Editing a minibinder against a peptidoglycan-binding protein

The starting design is a minibinder of 63 residues, folded into three helices and set against the strands and loops of its target, a peptidoglycan-binding domain-containing protein from Micrococcaceae. All structures and binding outcomes here are computed, and none has been measured.

Target sequence: MRFSRSLATALTLGLSLATMGTAANAAPPPTTAASAVALTIQHCNAGETYQYPNGQQLYFPVYKGNGIYTRSCLLTQGDKGIAVRFLQRAMNKCHGQNIEEDGDFGPRTLAALRATQARHAPRIEVGDTYGPRTGRTIGWATSTSMVTGADSYKHCQMIGI

Starting binder sequence: EIGYKRFDRLFYEFIEEYGIPDSLEEARELMAEFLEKKGVNLSPEQKEHLIQDMLVELYYYAN

Modelled complex:
Amino acid sequence: MRFSRSLATALTLGLSLATMGTAANAAPPPTTAASAVALTIQHCNAGETYQYPNGQQLYFPVYKGNGIYTRSCLLTQGDKGIAVRFLQRAMNKCHGQNIEEDGDFGPRTLAALRATQARHAPRIEVGDTYGPRTGRTIGWATSTSMVTGADSYKHCQMIGI
Amino acid sequence: EIGYKRFDRLFYEFIEEYGIPDSLEEARELMAEFLEKKGVNLSPEQKEHLIQDMLVELYYYAN
Repeated sequence: MRFSRSLATALTLGLSLATMGTAANAAPPPTTAASAVALTIQHCNAGETYQYPNGQQLYFPVYKGNGIYTRSCLLTQGDKGIAVRFLQRAMNKCHGQNIEEDGDFGPRTLAALRATQARHAPRIEVGDTYGPRTGRTIGWATSTSMVTGADSYKHCQMIGI
Repeated sequence: EIGYKRFDRLFYEFIEEYGIPDSLEEARELMAEFLEKKGVNLSPEQKEHLIQDMLVELYYYAN
């Protein structure tokens, strides 16, 4: 059983209105109210942890609703909260940015996100939205990033599956 | 509750069993069947939210 181009057809409809190649991070457009298969991607509204055996923890955005936690969520300009703060920290600590970690996704956070995505090209397309591909590709800051003389990339880790 | 680790595991187990479905409509039906077979202890409303989240993940997985 293989995906036909039916999923690509849905993307084509979305792409006809969108320019600038950010489909990998962008939510599909909402369809008519009658469609049971319209995709609705939620914005990240919480944070979660990944614990390493040595006691270090890293923190990352999730969507938390209806008893379900997922990393498949978005952050974009206008968003606020702990999820945004965790993204800002990761970009500063791990991706060479120097922005305020205020939990407010403003223009400076957007510029930092675009720079972070560019450092991981072509695995991530540069855009205006943090999304599932960005979150699964970038490194995240640990709570004790100076542990045990490790170099800087040992203090910044991708989230495991 | 379905934490993020179990969500990821469910999604990849779905892909292993069903592959990438031909359409979102087919994927939704197969995901419902899959979750029933797995015996996920969720209300019907929660299952619908889980399926929506899995469809989003599938979208980014396939593209």

Near the binder's amino terminus, Ile2 pairs its backbone with target Gly67 and Tyr69. In the first helix, Tyr4 lies against target Glu48, Phe60 and Tyr69, while Asp8 forms salt bridges with target Arg71 and Arg136. The second helix meets target Val37 and Leu39, and the third runs from target Asn66 past Ile68 to Ile41 and Pro132. Each edit is made on the best design so far and is kept only if predicted binding improves.

The first edit, F7Y, adds a hydroxyl to a first-helix ring that rests on target Thr70. This binder is predicted to hold the target more loosely than the starting design. It has no reliable bound position, so the cause is uncertain, but the site may lack room or a partner for the hydroxyl.

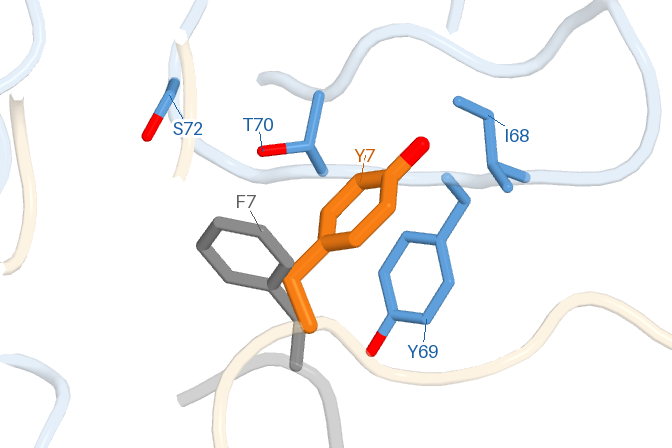
F7Y, with the old side chain in gray, the new one in orange, and target Ile68, Tyr69, Thr70 and Ser72 in blue. Throughout, dashed lines are the polar contacts of just the one model drawn; a bond that most other predictions lack is treated as absent in the text.

E57Q neutralizes a third-helix glutamate that hydrogen-bonds to target Ser72 and forms a salt bridge with target Arg136. The edit greatly improves predicted affinity and is carried forward. Gln57 keeps the bond to Ser72, and binder Phe7 gains contact with target Ile68. A charge is costly to remove from water, so the amide may supply the useful hydrogen bond more cheaply, outweighing the lost salt bridge.

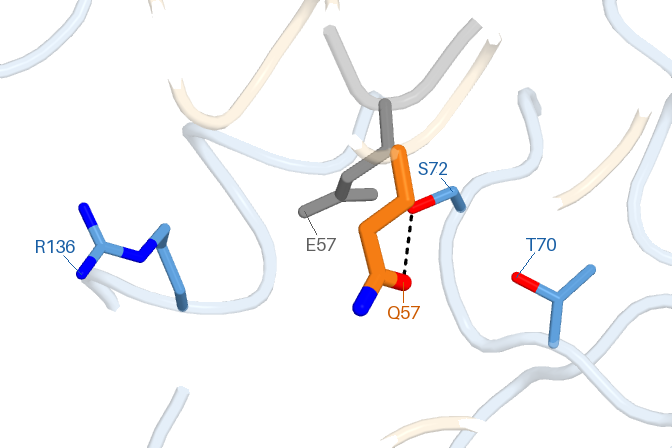
E57Q beside target Thr70, Ser72 and Arg136.

N63Y replaces the binder's last residue, whose backbone hydrogen-bonds to target Arg133. In terms of binding, this design is expected to be about on par with the best design so far, and Asn63 stays. The tyrosine only grazes Arg133, so its ring apparently adds little.

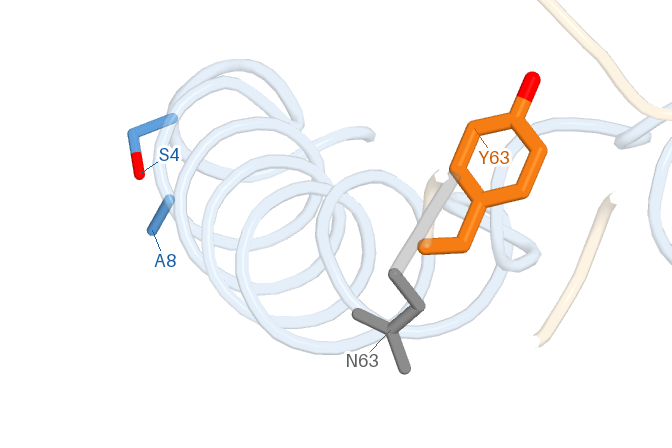
N63Y with target Ser4 and Ala8.

S23I changes a loop residue just before the second helix that lightly brushes target Phe3. The binder is predicted to bind more loosely. Ile23 only skims target Met1 and Phe3, while other contacts rearrange, with binder Tyr59 leaving target Leu39 for Phe3. Serine often caps the start of a helix, and losing that role could explain the cost.

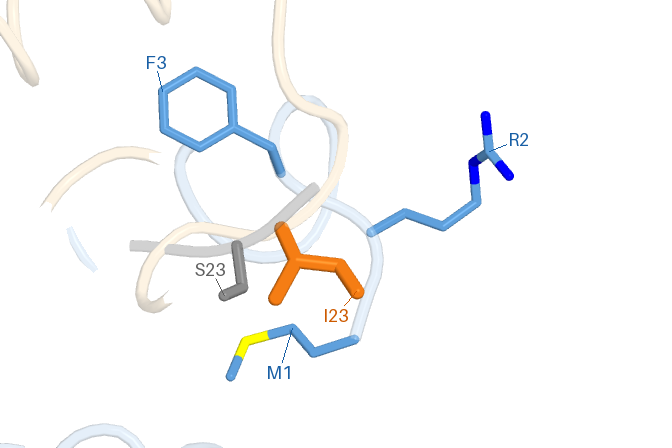
S23I near target Met1, Arg2 and Phe3.

Y60V shrinks a third-helix residue that lies against target Ile41 and Pro132. Computed affinity falls sharply. No dependable pose emerges, and the short valine probably cannot span the surface that the ring covers.

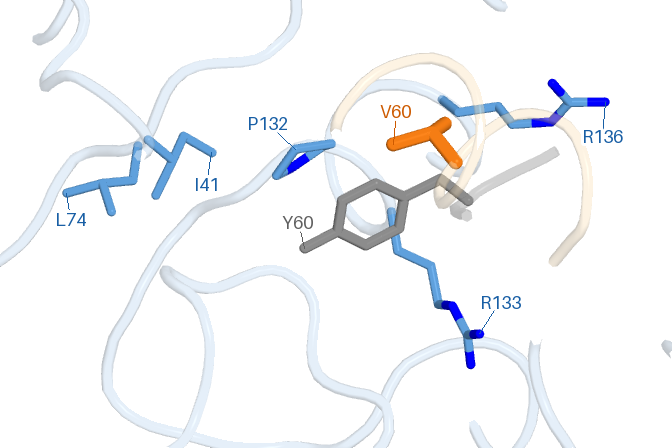
Y60V among target Ile41, Leu74, Pro132, Arg133 and Arg136.

D22N removes a charge from the loop between the first two helices, where aspartate makes glancing contact with target Arg2 and Phe3. Predicted binding is roughly level with the best design so far, so the edit is not kept. Asn22 just reaches Arg2, suggesting that this peripheral charge matters little.

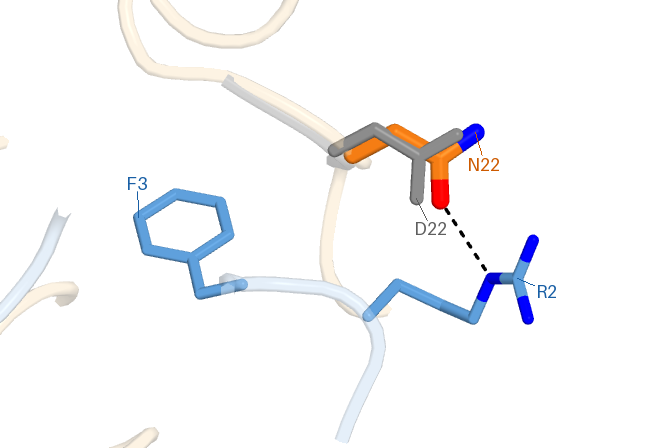
D22N near target Arg2 and Phe3.

E25T alters a second-helix residue that leans on target Val37. The modelled binder holds the target less tightly. Thr25 makes no lasting target contact, and binder Leu24 also loses Val37. The shorter, beta-branched side chain probably lacks reach and suits the helix less well.

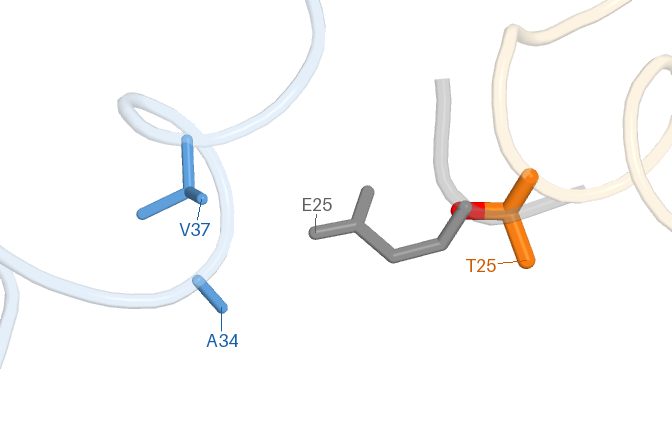
E25T with target Ala34 and Val37.

Y60R puts a long, charged side chain in place of the ring over target Ile41 and Pro132. The edit greatly weakens predicted affinity, and the binder cannot be placed with confidence. Target Arg133 and Arg136 may repel the new charge, but since valine also fails, loss of the ring is the simpler explanation.

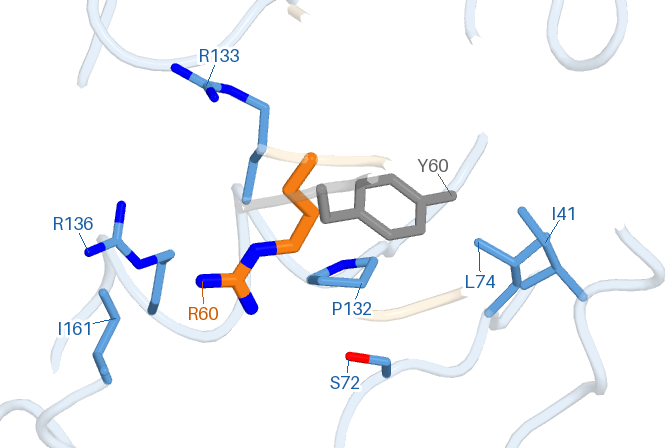
Y60R laid onto the earlier design's pose, with target residues including Ile41, Pro132, Arg133 and Arg136.

F7M exchanges the ring that now touches target Ile68 and Thr70 for a flexible chain. Its expected binding is far inferior to that of the best design so far, with no trustworthy pose. Together with the tyrosine result, this suggests that the site needs phenylalanine's particular shape as well as its nonpolar character.

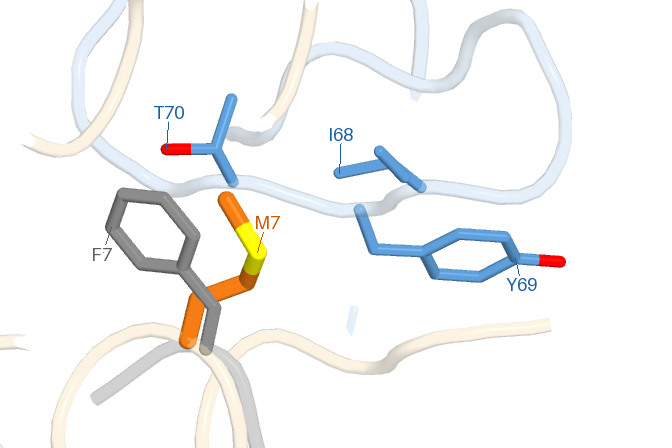
F7M beside target Ile68, Tyr69 and Thr70.

I2V trims one carbon from the residue that pairs with the target backbone at Gly67 and Tyr69 and contacts target Ile68. This binder is predicted to bind much more loosely, and its placement is uncertain. Valine can make the same backbone bonds, so side-chain packing may be what holds that pairing in place.

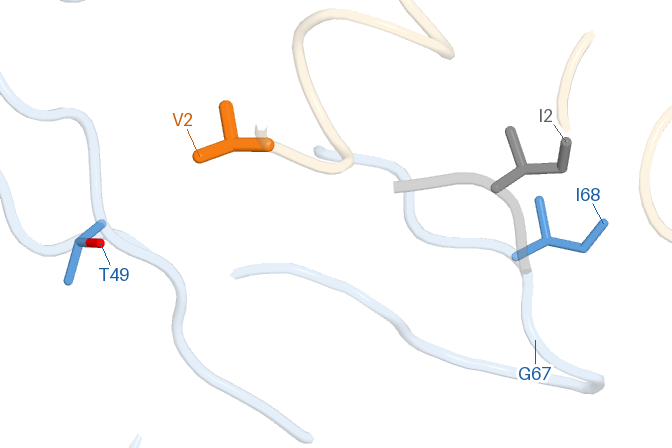
I2V laid onto the earlier design's pose, with target Thr49, Gly67 and Ile68.

P21M replaces a loop proline that scarcely meets target Phe3. The edit weakens computed affinity. Met21 finds no steady partner on the target. So faint a contact hardly explains the loss, and proline's stiffening of the loop may matter more.

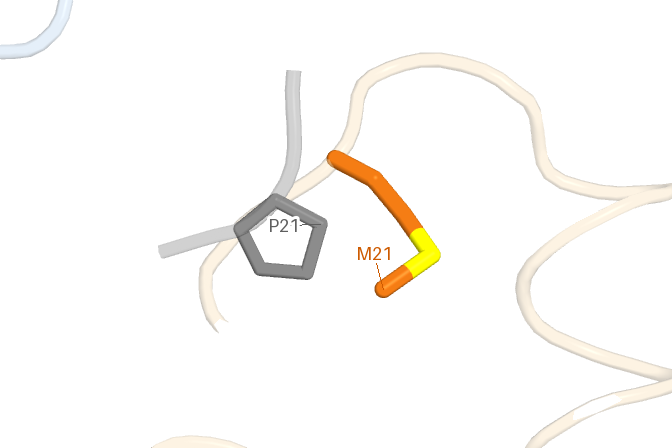
P21M, with no target residue close enough to be drawn.

L50A cuts back a third-helix leucine that rests on target Ile68. In predicted binding, the design falls far below the best design so far. It yields no convincing pose, plausibly because a methyl group leaves a gap in the nonpolar cover around Ile68.

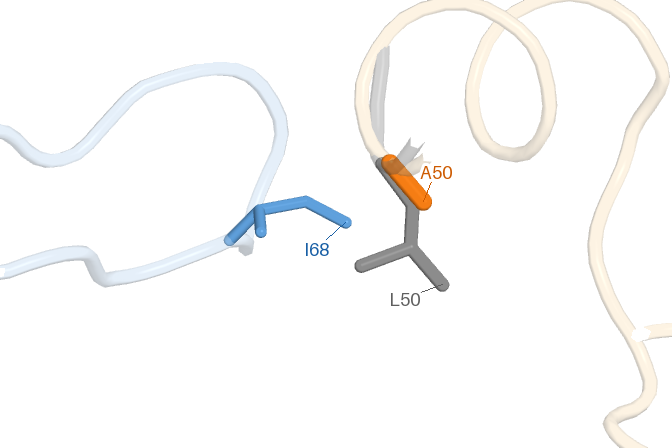
L50A laid onto the earlier design's pose, with target Ile68.

N63T places a small hydroxyl-bearing residue at the terminus, where the asparagine backbone bonds to target Arg133. The binder is predicted to bind more tightly, and the edit is kept alongside E57Q. Thr63 also hydrogen-bonds to Arg133, and binder Tyr59 gains contact with target Pro28. Threonine may fit this end better than asparagine or tyrosine, although the contacts offer only a partial explanation.

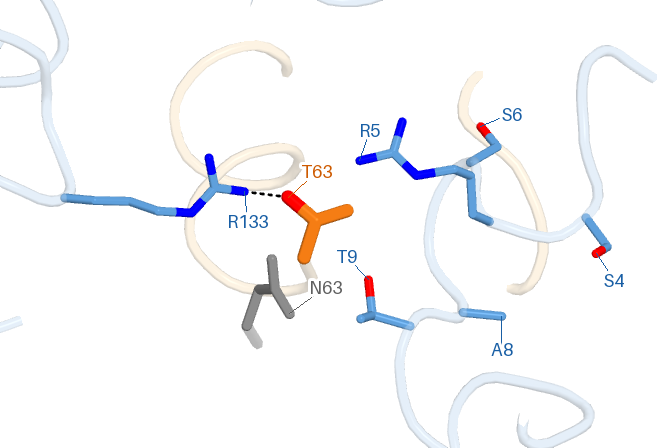
N63T with target Ser4, Arg5, Ser6, Ala8, Thr9 and Arg133.

Y59W enlarges a third-helix ring that contacts target Pro28 and Leu39. The edit leaves predicted affinity about as it is, and Tyr59 stays. Trp59 touches target Met20, Pro30 and Leu39, and binder Gln57 gains a hydrogen bond to target Arg136, but binder Arg28 loses target Val37. The gains and losses may simply cancel.

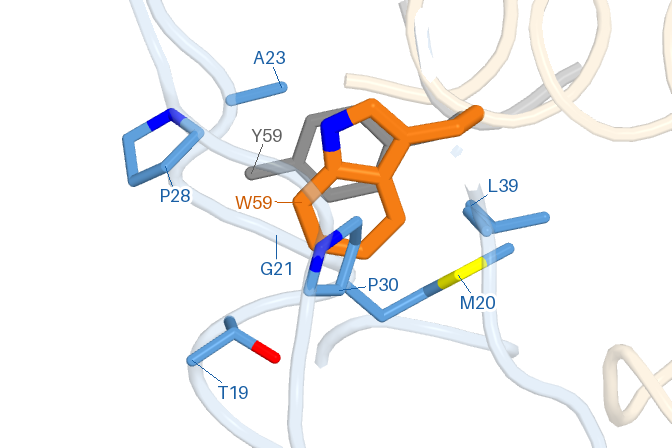
Y59W among target residues including Met20, Pro28, Pro30 and Leu39.

F7M is now made on the design carrying Thr63, again removing the ring from target Ile68 and Thr70. Expected binding is once more far inferior to that of the best design so far. This time there is a pose to inspect, in which Met7 keeps Ile68 but misses Thr70. Binder Leu50 also loses Ile68, and binder Gln57 loses target Ser72. New hydrogen bonds, including one from binder Asp53 to target Thr70, apparently cannot make up for the disturbed packing.

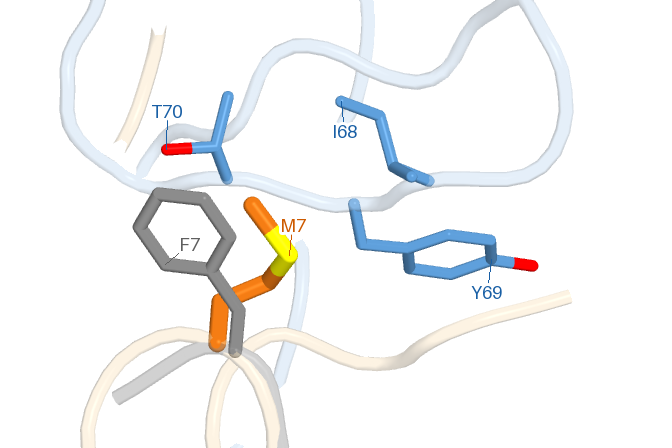
F7M with target Ile68, Tyr69 and Thr70.

L55F enlarges a third-helix residue that only brushes target Val37 and Leu39. The binder is predicted to hold the target far more loosely. Phe55 does settle against Leu39, but the pose shifts, and binder Leu24, Arg28 and Tyr59 lose target Leu39, Val37 and Pro28, respectively. The ring seems to win its contact by displacing its neighbors.

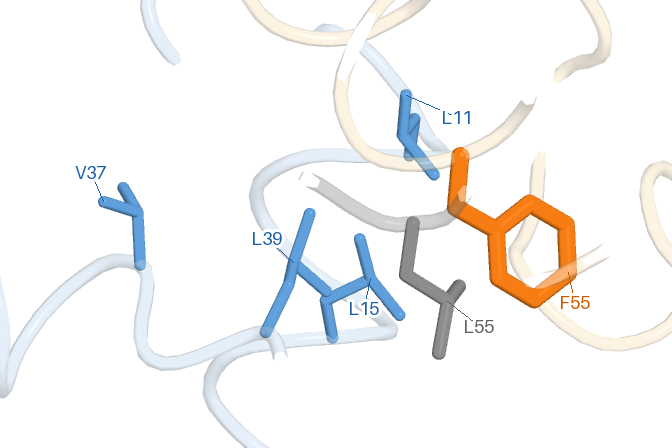
L55F with target Leu11, Leu15, Val37 and Leu39.

D53L replaces a third-helix aspartate lying against target Thr70 with a nonpolar residue of similar shape. The edit greatly improves predicted affinity and is kept. Leu53 contacts target Tyr63, Ile68 and Thr70, and binder His49 gains a hydrogen bond to target Tyr63. Binder Asp8 trades target Arg71 for Arg136, while binder Tyr12 loses target Ile161. Leucine probably completes the nonpolar cluster around Ile68 and spares the cost of burying a charge.

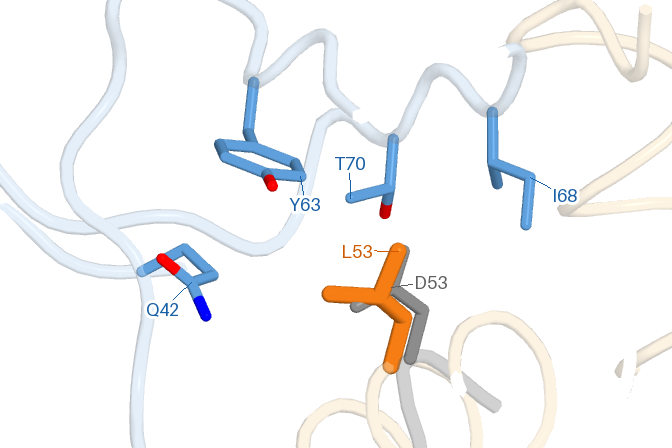
D53L among target Gln42, Tyr63, Ile68 and Thr70.

The best design overall carries D53L, E57Q and N63T. It is predicted to bind far better than the starting design, and its interface is modelled with confidence.

Final binder sequence: EIGYKRFDRLFYEFIEEYGIPDSLEEARELMAEFLEKKGVNLSPEQKEHLIQLMLVQLYYYAT

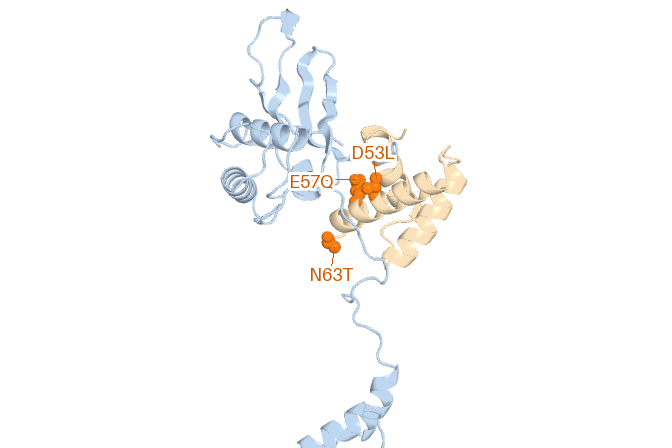
The whole final complex, with the target in pale blue, the binder in pale orange and the side chains changed by D53L, E57Q and N63T as orange spheres.

The predictions favor a binder that surrounds target Ile68 and Thr70 with closely fitted nonpolar side chains: isoleucine at binder position 2, phenylalanine at 7, and leucines at 50 and 53. A second anchor, binder Tyr60, lays its ring over target Ile41 and Pro132. Neutral hydrogen-bonding residues suit the adjoining sites, with glutamine at 57 facing target Ser72 and Arg136, and threonine at 63 meeting target Arg133, through its backbone in the final model. Binder Tyr4 and Asp8 also lie in the interface, though no edit tests them.

The predictions disfavor shrinking or reshaping the anchors, acidic residues at binder positions 53 and 57, and a bulky ring at 55. They also favor retaining binder Pro21, Ser23 and Glu25 over the replacements tried, and show no benefit from larger rings at 59 or 63.